Interviewer: The target is a SLAP domain-containing protein from Heyndrickxia: MQNLQFERAWDKTISEKDRERINNVFLKTNSSTNRGIQFTPLWQAVNHKSELLVTTLIQNFSEQTLIFNNRKLLYFKNNKLIAEHIFSIPNLLVERNTSIPWTFIFPVNSVLQQADLLNGYIEMDEKNN

The starting nanobody, numbered sequentially like the target, is: QVQLVESGGGLVQPGGSLRLSCAASGFDLEFFELYWVRQAPGKGPEWLSHMSYDGNTIKYTDSVKGRFTISRDNAKNTLYLQMNSLKPDDTAVYYCVAEVYYFPDKQYWGQGTQVTVSS

Here is the predicted structure of the unmutated complex.
Amino acid sequence: MQNLQFERAWDKTISEKDRERINNVFLKTNSSTNRGIQFTPLWQAVNHKSELLVTTLIQNFSEQTLIFNNRKLLYFKNNKLIAEHIFSIPNLLVERNTSIPWTFIFPVNSVLQQADLLNGYIEMDEKNN
Amino acid sequence: QVQLVESGGGLVQPGGSLRLSCAASGFDLEFFELYWVRQAPGKGPEWLSHMSYDGNTIKYTDSVKGRFTISRDNAKNTLYLQMNSLKPDDTAVYYCVAEVYYFPDKQYWGQGTQVTVSS
């Protein structure tokens, strides 16, 4: 059974509407037979600094705690690599059977094209497993 | 409800200093991306300074780097901009902005405070 958790800043700032959107995505995926680590898409945007913001539900279906220490994440659309970046987030621990929403910010220099950036998905680079 | 209120603006001579304050109510500043933005007459907005919600990143635009300092007091729920070596070109309305980092269309803006630098 998966648990939905919100990091402290998320919990303090999220609107009721967005909390419900995330909960609905969680419920659709909670009883899945999925394995390992999944990054279920929530939404994406480009901010005023031209950074790509990828908001995802991080779902840990494994028996091990997921940490982000020098972890390479890849952003794809239609099997095309759009961005990649190395993330170290010491305060983000995703325990076994836990889902947590998170926004990964891809700096402008990590984005490989100028247009068609939305509706993609994240994968973790498996070299670090 | 959610509100940001700037204060500390005014008339100052070139070379002078001012400290702007931005008091937040209805939410805690420490969970937001924070900015100072100014708008001079007839010009578009200029984003001067940024402080990340976790406090680990502070950035300035080149026009103010070395002269302006962004800071925050979480106990008072207040953002500050220390402005030194003021120039006539710094004359503008100054706004504080709080942004929800995971949803970039959700920004809260103060009403602005006028800063006028003239002899």

Designer: All structures and binding outcomes here are computed, not measured.

Interviewer: Should E30R, in the binder's CDR1 loop, be considered a gain-of-binding change?

Designer: The starting design has no reliable pose, so Glu30 has no known partners. And no, it loses predicted binding. Arg30 cannot be placed either, leaving the loss unexplained.

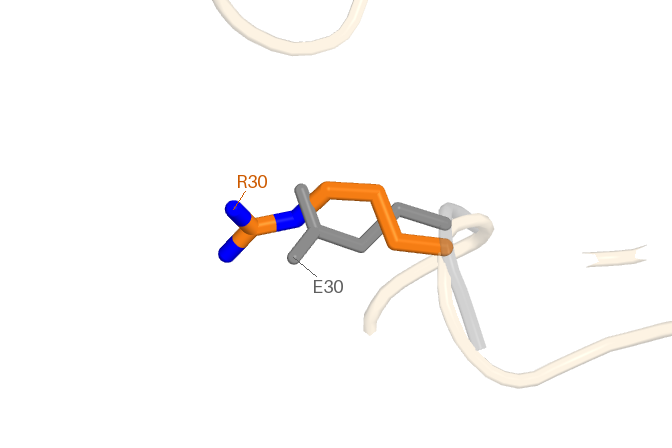
E30R, with the old binder overlaid on the new pose, the old side chain gray and the new orange; target residues, otherwise blue, are too distant to appear. Dashes in these pictures mark polar contacts in a single prediction; a bond that most other predictions lack is treated as absent in the text.

Interviewer: My colleague thinks F31E in CDR1 with K106Y in CDR3 binds more poorly than the baseline, still our starting design. Is that true?

Designer: Neither old residue has assignable contacts. The prediction agrees with your colleague. No dependable pose emerges, and this round cannot separate the changes.

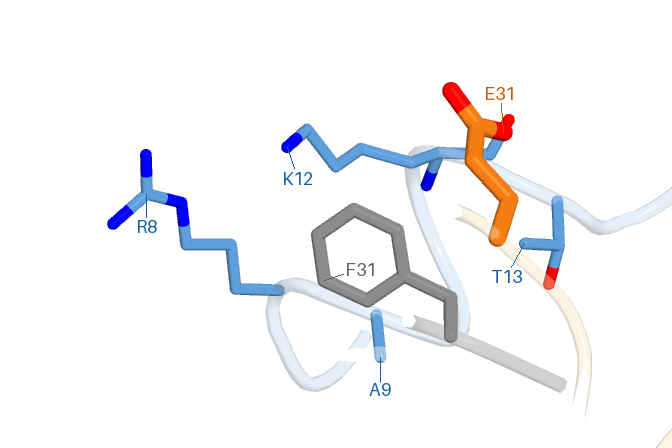
F31E with target Arg8, Ala9, Lys12 and Thr13.

Interviewer: Choose one label for F31E alone: beneficial, detrimental or neutral.

Designer: Detrimental, as modelled. The pose stays uncertain, but perhaps a charged carboxylate is a poor substitute for a ring here.

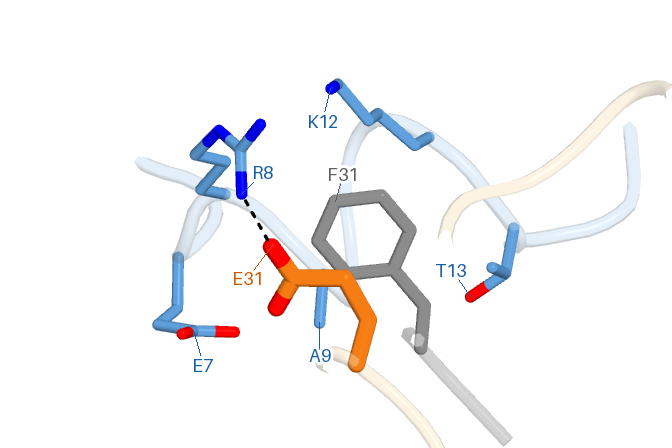
F31E with target Glu7, Arg8, Ala9, Lys12 and Thr13.

Interviewer: With Y101S and Y102T, replacing two unplaced CDR3 tyrosines, would the binder hold on more firmly?

Designer: No, less firmly, by the prediction. Losing aromatic surface may matter, though there is no trustworthy pose to confirm it.

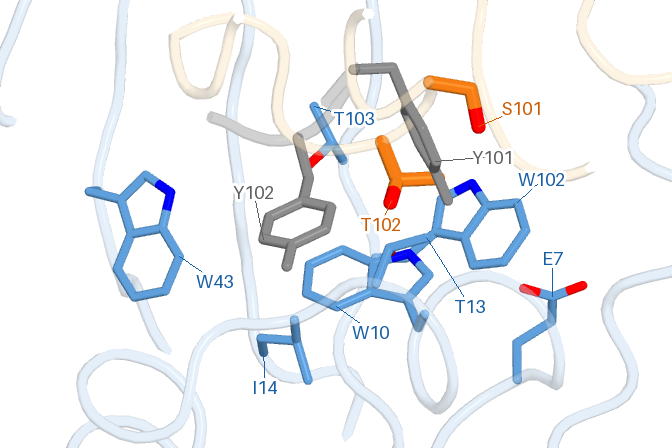
Y101S and Y102T with target residues including Trp10, Thr13, Ile14 and Trp43.

Interviewer: E99R reverses a CDR3 charge whose partners are unknown. Is that a gain?

Designer: No, computed binding drops. The binder remains unplaced, so contacts offer no explanation.

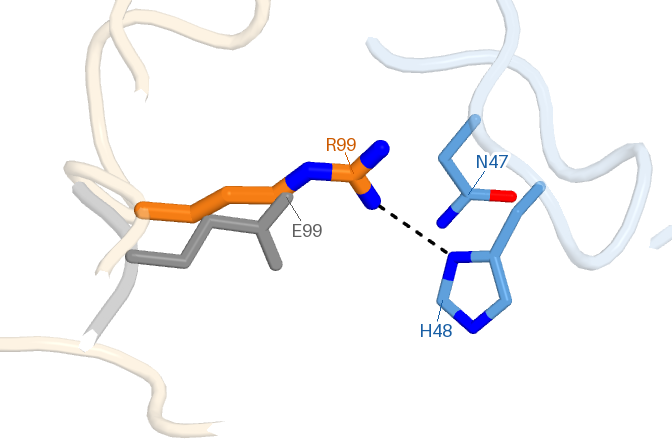
E99R with target Asn47 and His48.

Interviewer: My colleague expects weaker binding from E30M, Y35R, Y101N and Y102L together. Your opinion?

Designer: Yes, predicted binding is weaker. Without a settled pose before or after, no single change can be blamed. The starting design remains the baseline.

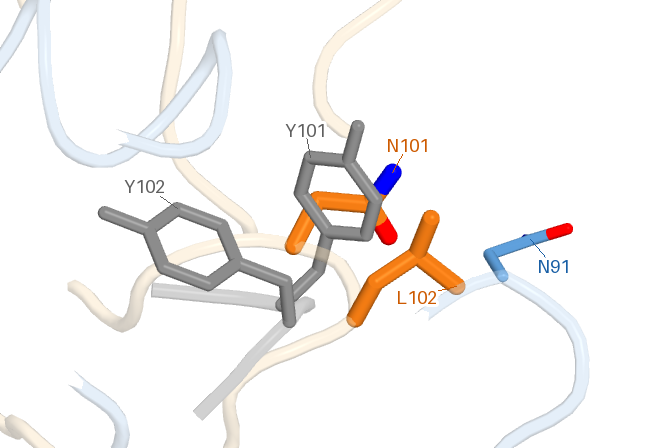
Y101N and Y102L with target Asn91, the old binder overlaid on the new pose.

Interviewer: F31Y adds a hydroxyl to the unplaced Phe31. Beneficial, detrimental or neutral?

Designer: Beneficial in the prediction, and it becomes the baseline. A credible pose appears, with Tyr31 hydrogen-bonding to target Arg8 and resting against Arg8, Ala9, Lys12 and Thr13. A ring with a polar group plausibly suits this largely helical patch, where hydrocarbon surfaces lie beside charged tips.

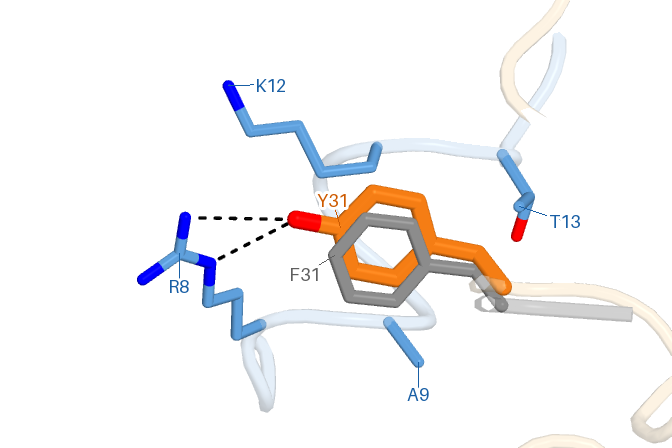
F31Y with target Arg8, Ala9, Lys12 and Thr13.

Interviewer: Y31T replaces that ring, and comes with Y102W. Binder Tyr102 lies against target Trp10, Thr13, Ile14 and Trp43 and hydrogen-bonds to the backbone of Thr13 and Ile14, while its own backbone bonds to Trp43, Thr55 and Thr103. Would the pair hold more firmly?

Designer: No, far less firmly, as modelled, and the pose becomes unreliable. Threonine may cover too little, or tryptophan may not fit; both changes are dropped.

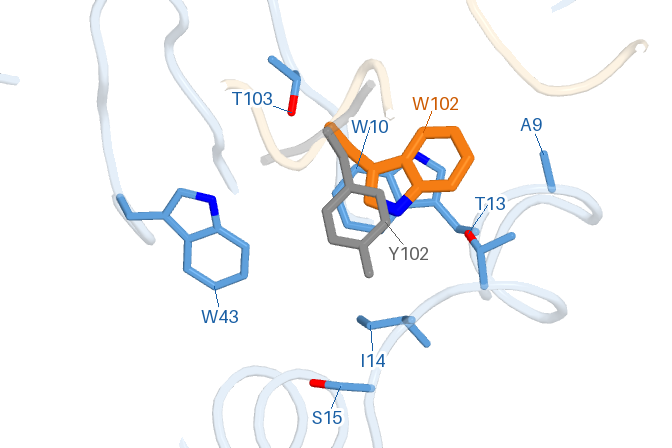
Y102W with target residues including Trp10, Thr13, Ile14 and Trp43.

Interviewer: Is Y31W with F32N a gain? Tyr31 covers the target's Arg8 patch, and binder Phe32 leans on target Thr13.

Designer: Yes, it gains predicted binding, and both changes carry forward. Trp31 covers the same four residues without the hydrogen bond, so that bond seems dispensable. Asn32 only grazes Thr13. Binder Tyr102 gains hydrogen bonds to target Asp18 and the Ser15 backbone, while binder Tyr35 and Trp47 leave target His48. The broader ring or these adjustments could be responsible.

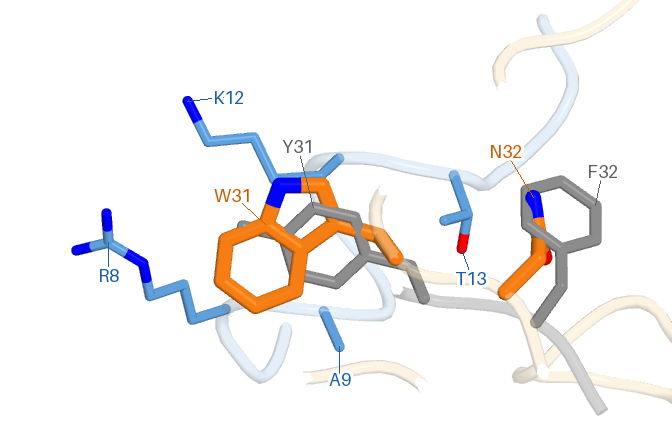
Y31W and F32N with target Arg8, Ala9, Lys12 and Thr13.

Interviewer: Binder Tyr101 sits against target Ala9 and Trp10, and binder Asp105 skims Ala45, Asn47 and Leu53. Does Y101F with D105Y weaken binding, as my colleague suspects?

Designer: Yes, the predicted loss is large, and no clear pose survives. The missing hydroxyl or the added bulk could be at fault. The baseline stands.

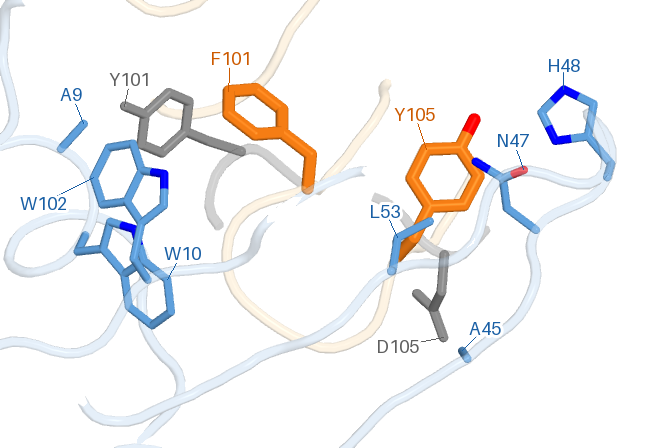
Y101F and D105Y overlaid on the earlier pose, with target residues including Ala9, Trp10, Ala45, Asn47 and Leu53.

Interviewer: Which label fits Y101F with Y102F? Binder Tyr102 now contacts target Trp10, Thr13, Ile14 and Asp18, with those bonds to Ser15 and Asp18 and one from its backbone to Thr103.

Designer: Strongly detrimental, by the prediction, with no dependable pose. Two hydroxyls disappear together, and either could matter.

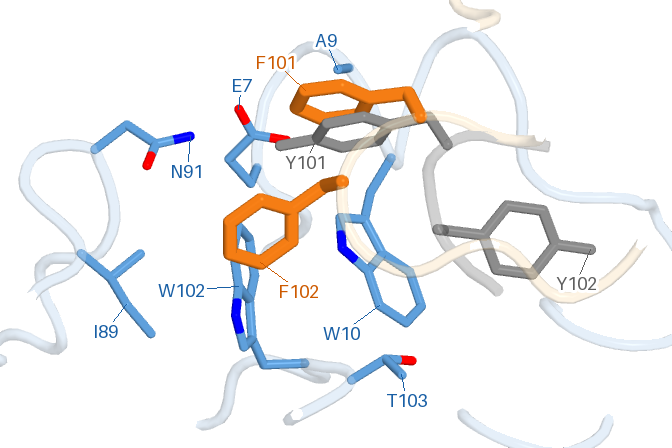
Y101F and Y102F overlaid on the earlier pose, with target residues including Ala9, Trp10 and Thr103.

Interviewer: With only Y102F on the same baseline, would the grip be firmer?

Designer: No, the computed grip is far weaker, and the pose is again uncertain. Only one hydroxyl is removed, suggesting that its bonds to target Ser15 and Asp18 anchor this arrangement of the loop.

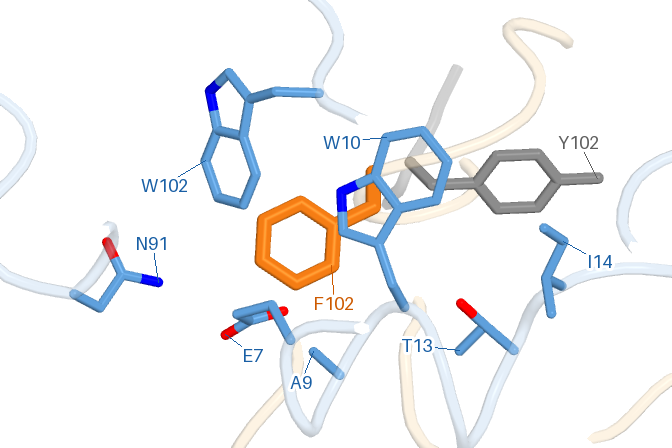
Y102F overlaid on the earlier pose, with target residues including Trp10, Thr13 and Ile14.

Interviewer: Do W31Y, Y102L, F103G and D105Y amount to a gain? Trp31, Tyr102 and Asp105 sit as described, and binder Phe103 rests on target Trp43, Gln44, Ala45, Leu53 and Thr103.

Designer: Yes, predicted binding improves, making this the baseline. The pose shifts. Tyr31 covers target Ala9, Lys12 and Thr13, Leu102 meets Ala9 and Trp10, and Tyr105 lies across Ala45, Asn47 and Leu53. Gly103 makes only glancing contact. Target His48 regains binder Tyr35 and Trp47 and hydrogen-bonds to Glu99, while binder Tyr101 leaves Ala9 and Trp10.

Glycine may let the loop settle where position 102 needs no hydroxyl, but no change is isolated. Both Y102L and D105Y also appear in earlier losing combinations, so context seems to matter.

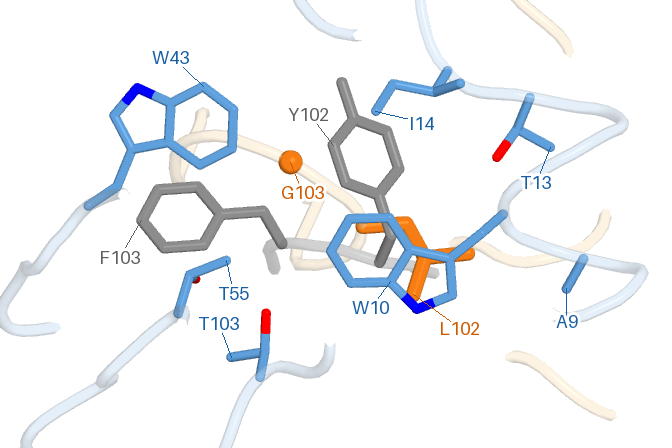
Y102L and F103G with target residues including Ala9, Trp10, Trp43 and Thr55.

Interviewer: Next are Y31A, E99D, G103Q and P104T. Besides the contacts just described, binder Pro104 presses on target Asp18 and Trp43. My colleague expects poorer binding. Do you?

Designer: Yes, far poorer in the prediction, with no reliable pose. Alanine removes a ring, aspartate shortens the reach toward target His48, and replacing glycine and proline may reshape the loop. Any could contribute, and none is kept.

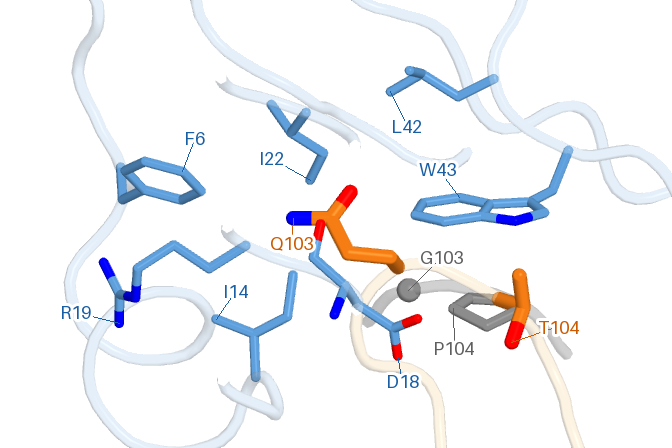
G103Q and P104T overlaid on the earlier pose, with target residues including Ile14, Asp18 and Trp43.

Interviewer: How would you label L102F, where leucine touches target Ala9 and Trp10?

Designer: Neutral, as computed, so the baseline keeps leucine. Phe102 touches the same pair. In this pose, either hydrophobic side chain apparently suffices.

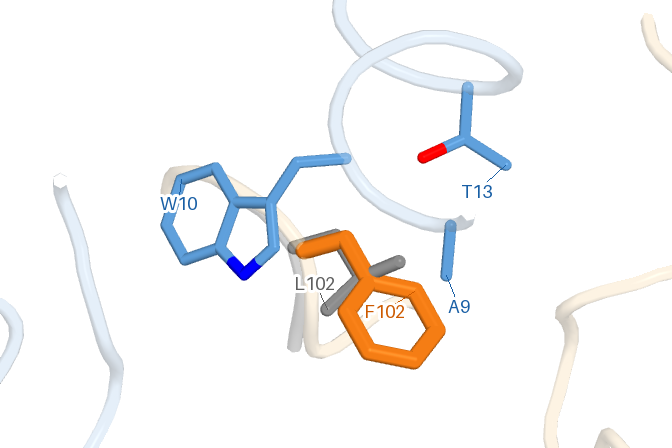
L102F with target Ala9, Trp10 and Thr13.

Interviewer: Would L102Y, G103W, Y105H and K106H give a firmer hold? The first three positions have their baseline contacts, and binder Lys106 forms a salt bridge with target Asp18.

Designer: No, the predicted hold is far weaker. The pose shifts, Tyr102 recovers its bonds to target Ser15 and Asp18, and Trp103 spreads over the surface around Trp43. However, His105 lacks the Leu53 contact and His106 finds no lasting partner. Binder Tyr101 trades target Asn47 and Leu53 for Ala9 and Trp10, and binder Tyr35 leaves His48. Those losses, including the salt bridge, may outweigh the new packing.

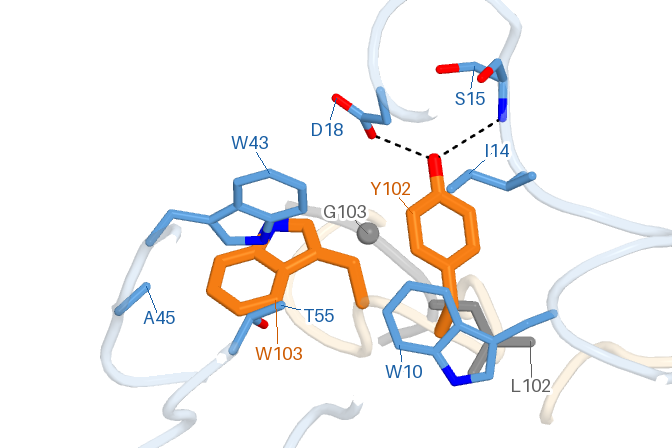
L102Y and G103W with target residues including Trp10, Ser15, Asp18 and Trp43.

Interviewer: Which design is best overall?

Designer: The one from round thirteen, carrying F31Y, F32N, Y102L, F103G and D105Y relative to the start. Its predicted binding is far better, with moderate confidence in the interface.

Its sequence is: QVQLVESGGGLVQPGGSLRLSCAASGFDLEYNELYWVRQAPGKGPEWLSHMSYDGNTIKYTDSVKGRFTISRDNAKNTLYLQMNSLKPDDTAVYYCVAEVYLGPYKQYWGQGTQVTVSS

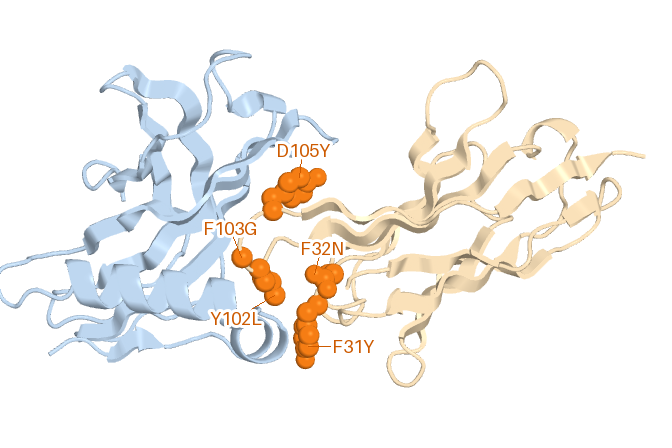
The whole complex, with the target pale blue, the binder pale orange and side chains that differ from the start as orange spheres.

Interviewer: What does this target want from a binder?

Designer: The predictions favor tyrosine or tryptophan at binder position 31, against target Ala9, Lys12 and Thr13, with binder Glu30 forming a salt bridge to Lys12. Binder Tyr35, Glu99 and framework Trp47 gather around target His48.

In CDR3, they favor leucine or phenylalanine at 102 against target Ala9 and Trp10, alongside flexible Gly103, Pro104 on target Asp18 and Trp43, and Tyr105 across the target's strands. Binder Tyr101 hydrogen-bonds to target Asn47, touches Leu53 and Ile105, and bonds through its backbone to Thr103, while binder Lys106 pairs with Asp18. Most of these preferences rest on contacts and combined changes.

They disfavor small or acidic residues at 31, arginine at 30 or 99, and the combinations that replace Gly103 and its neighbors. Where binder Tyr102 bonds to target Ser15 and Asp18, they favor keeping its hydroxyl, which appears dispensable only once the loop sits differently.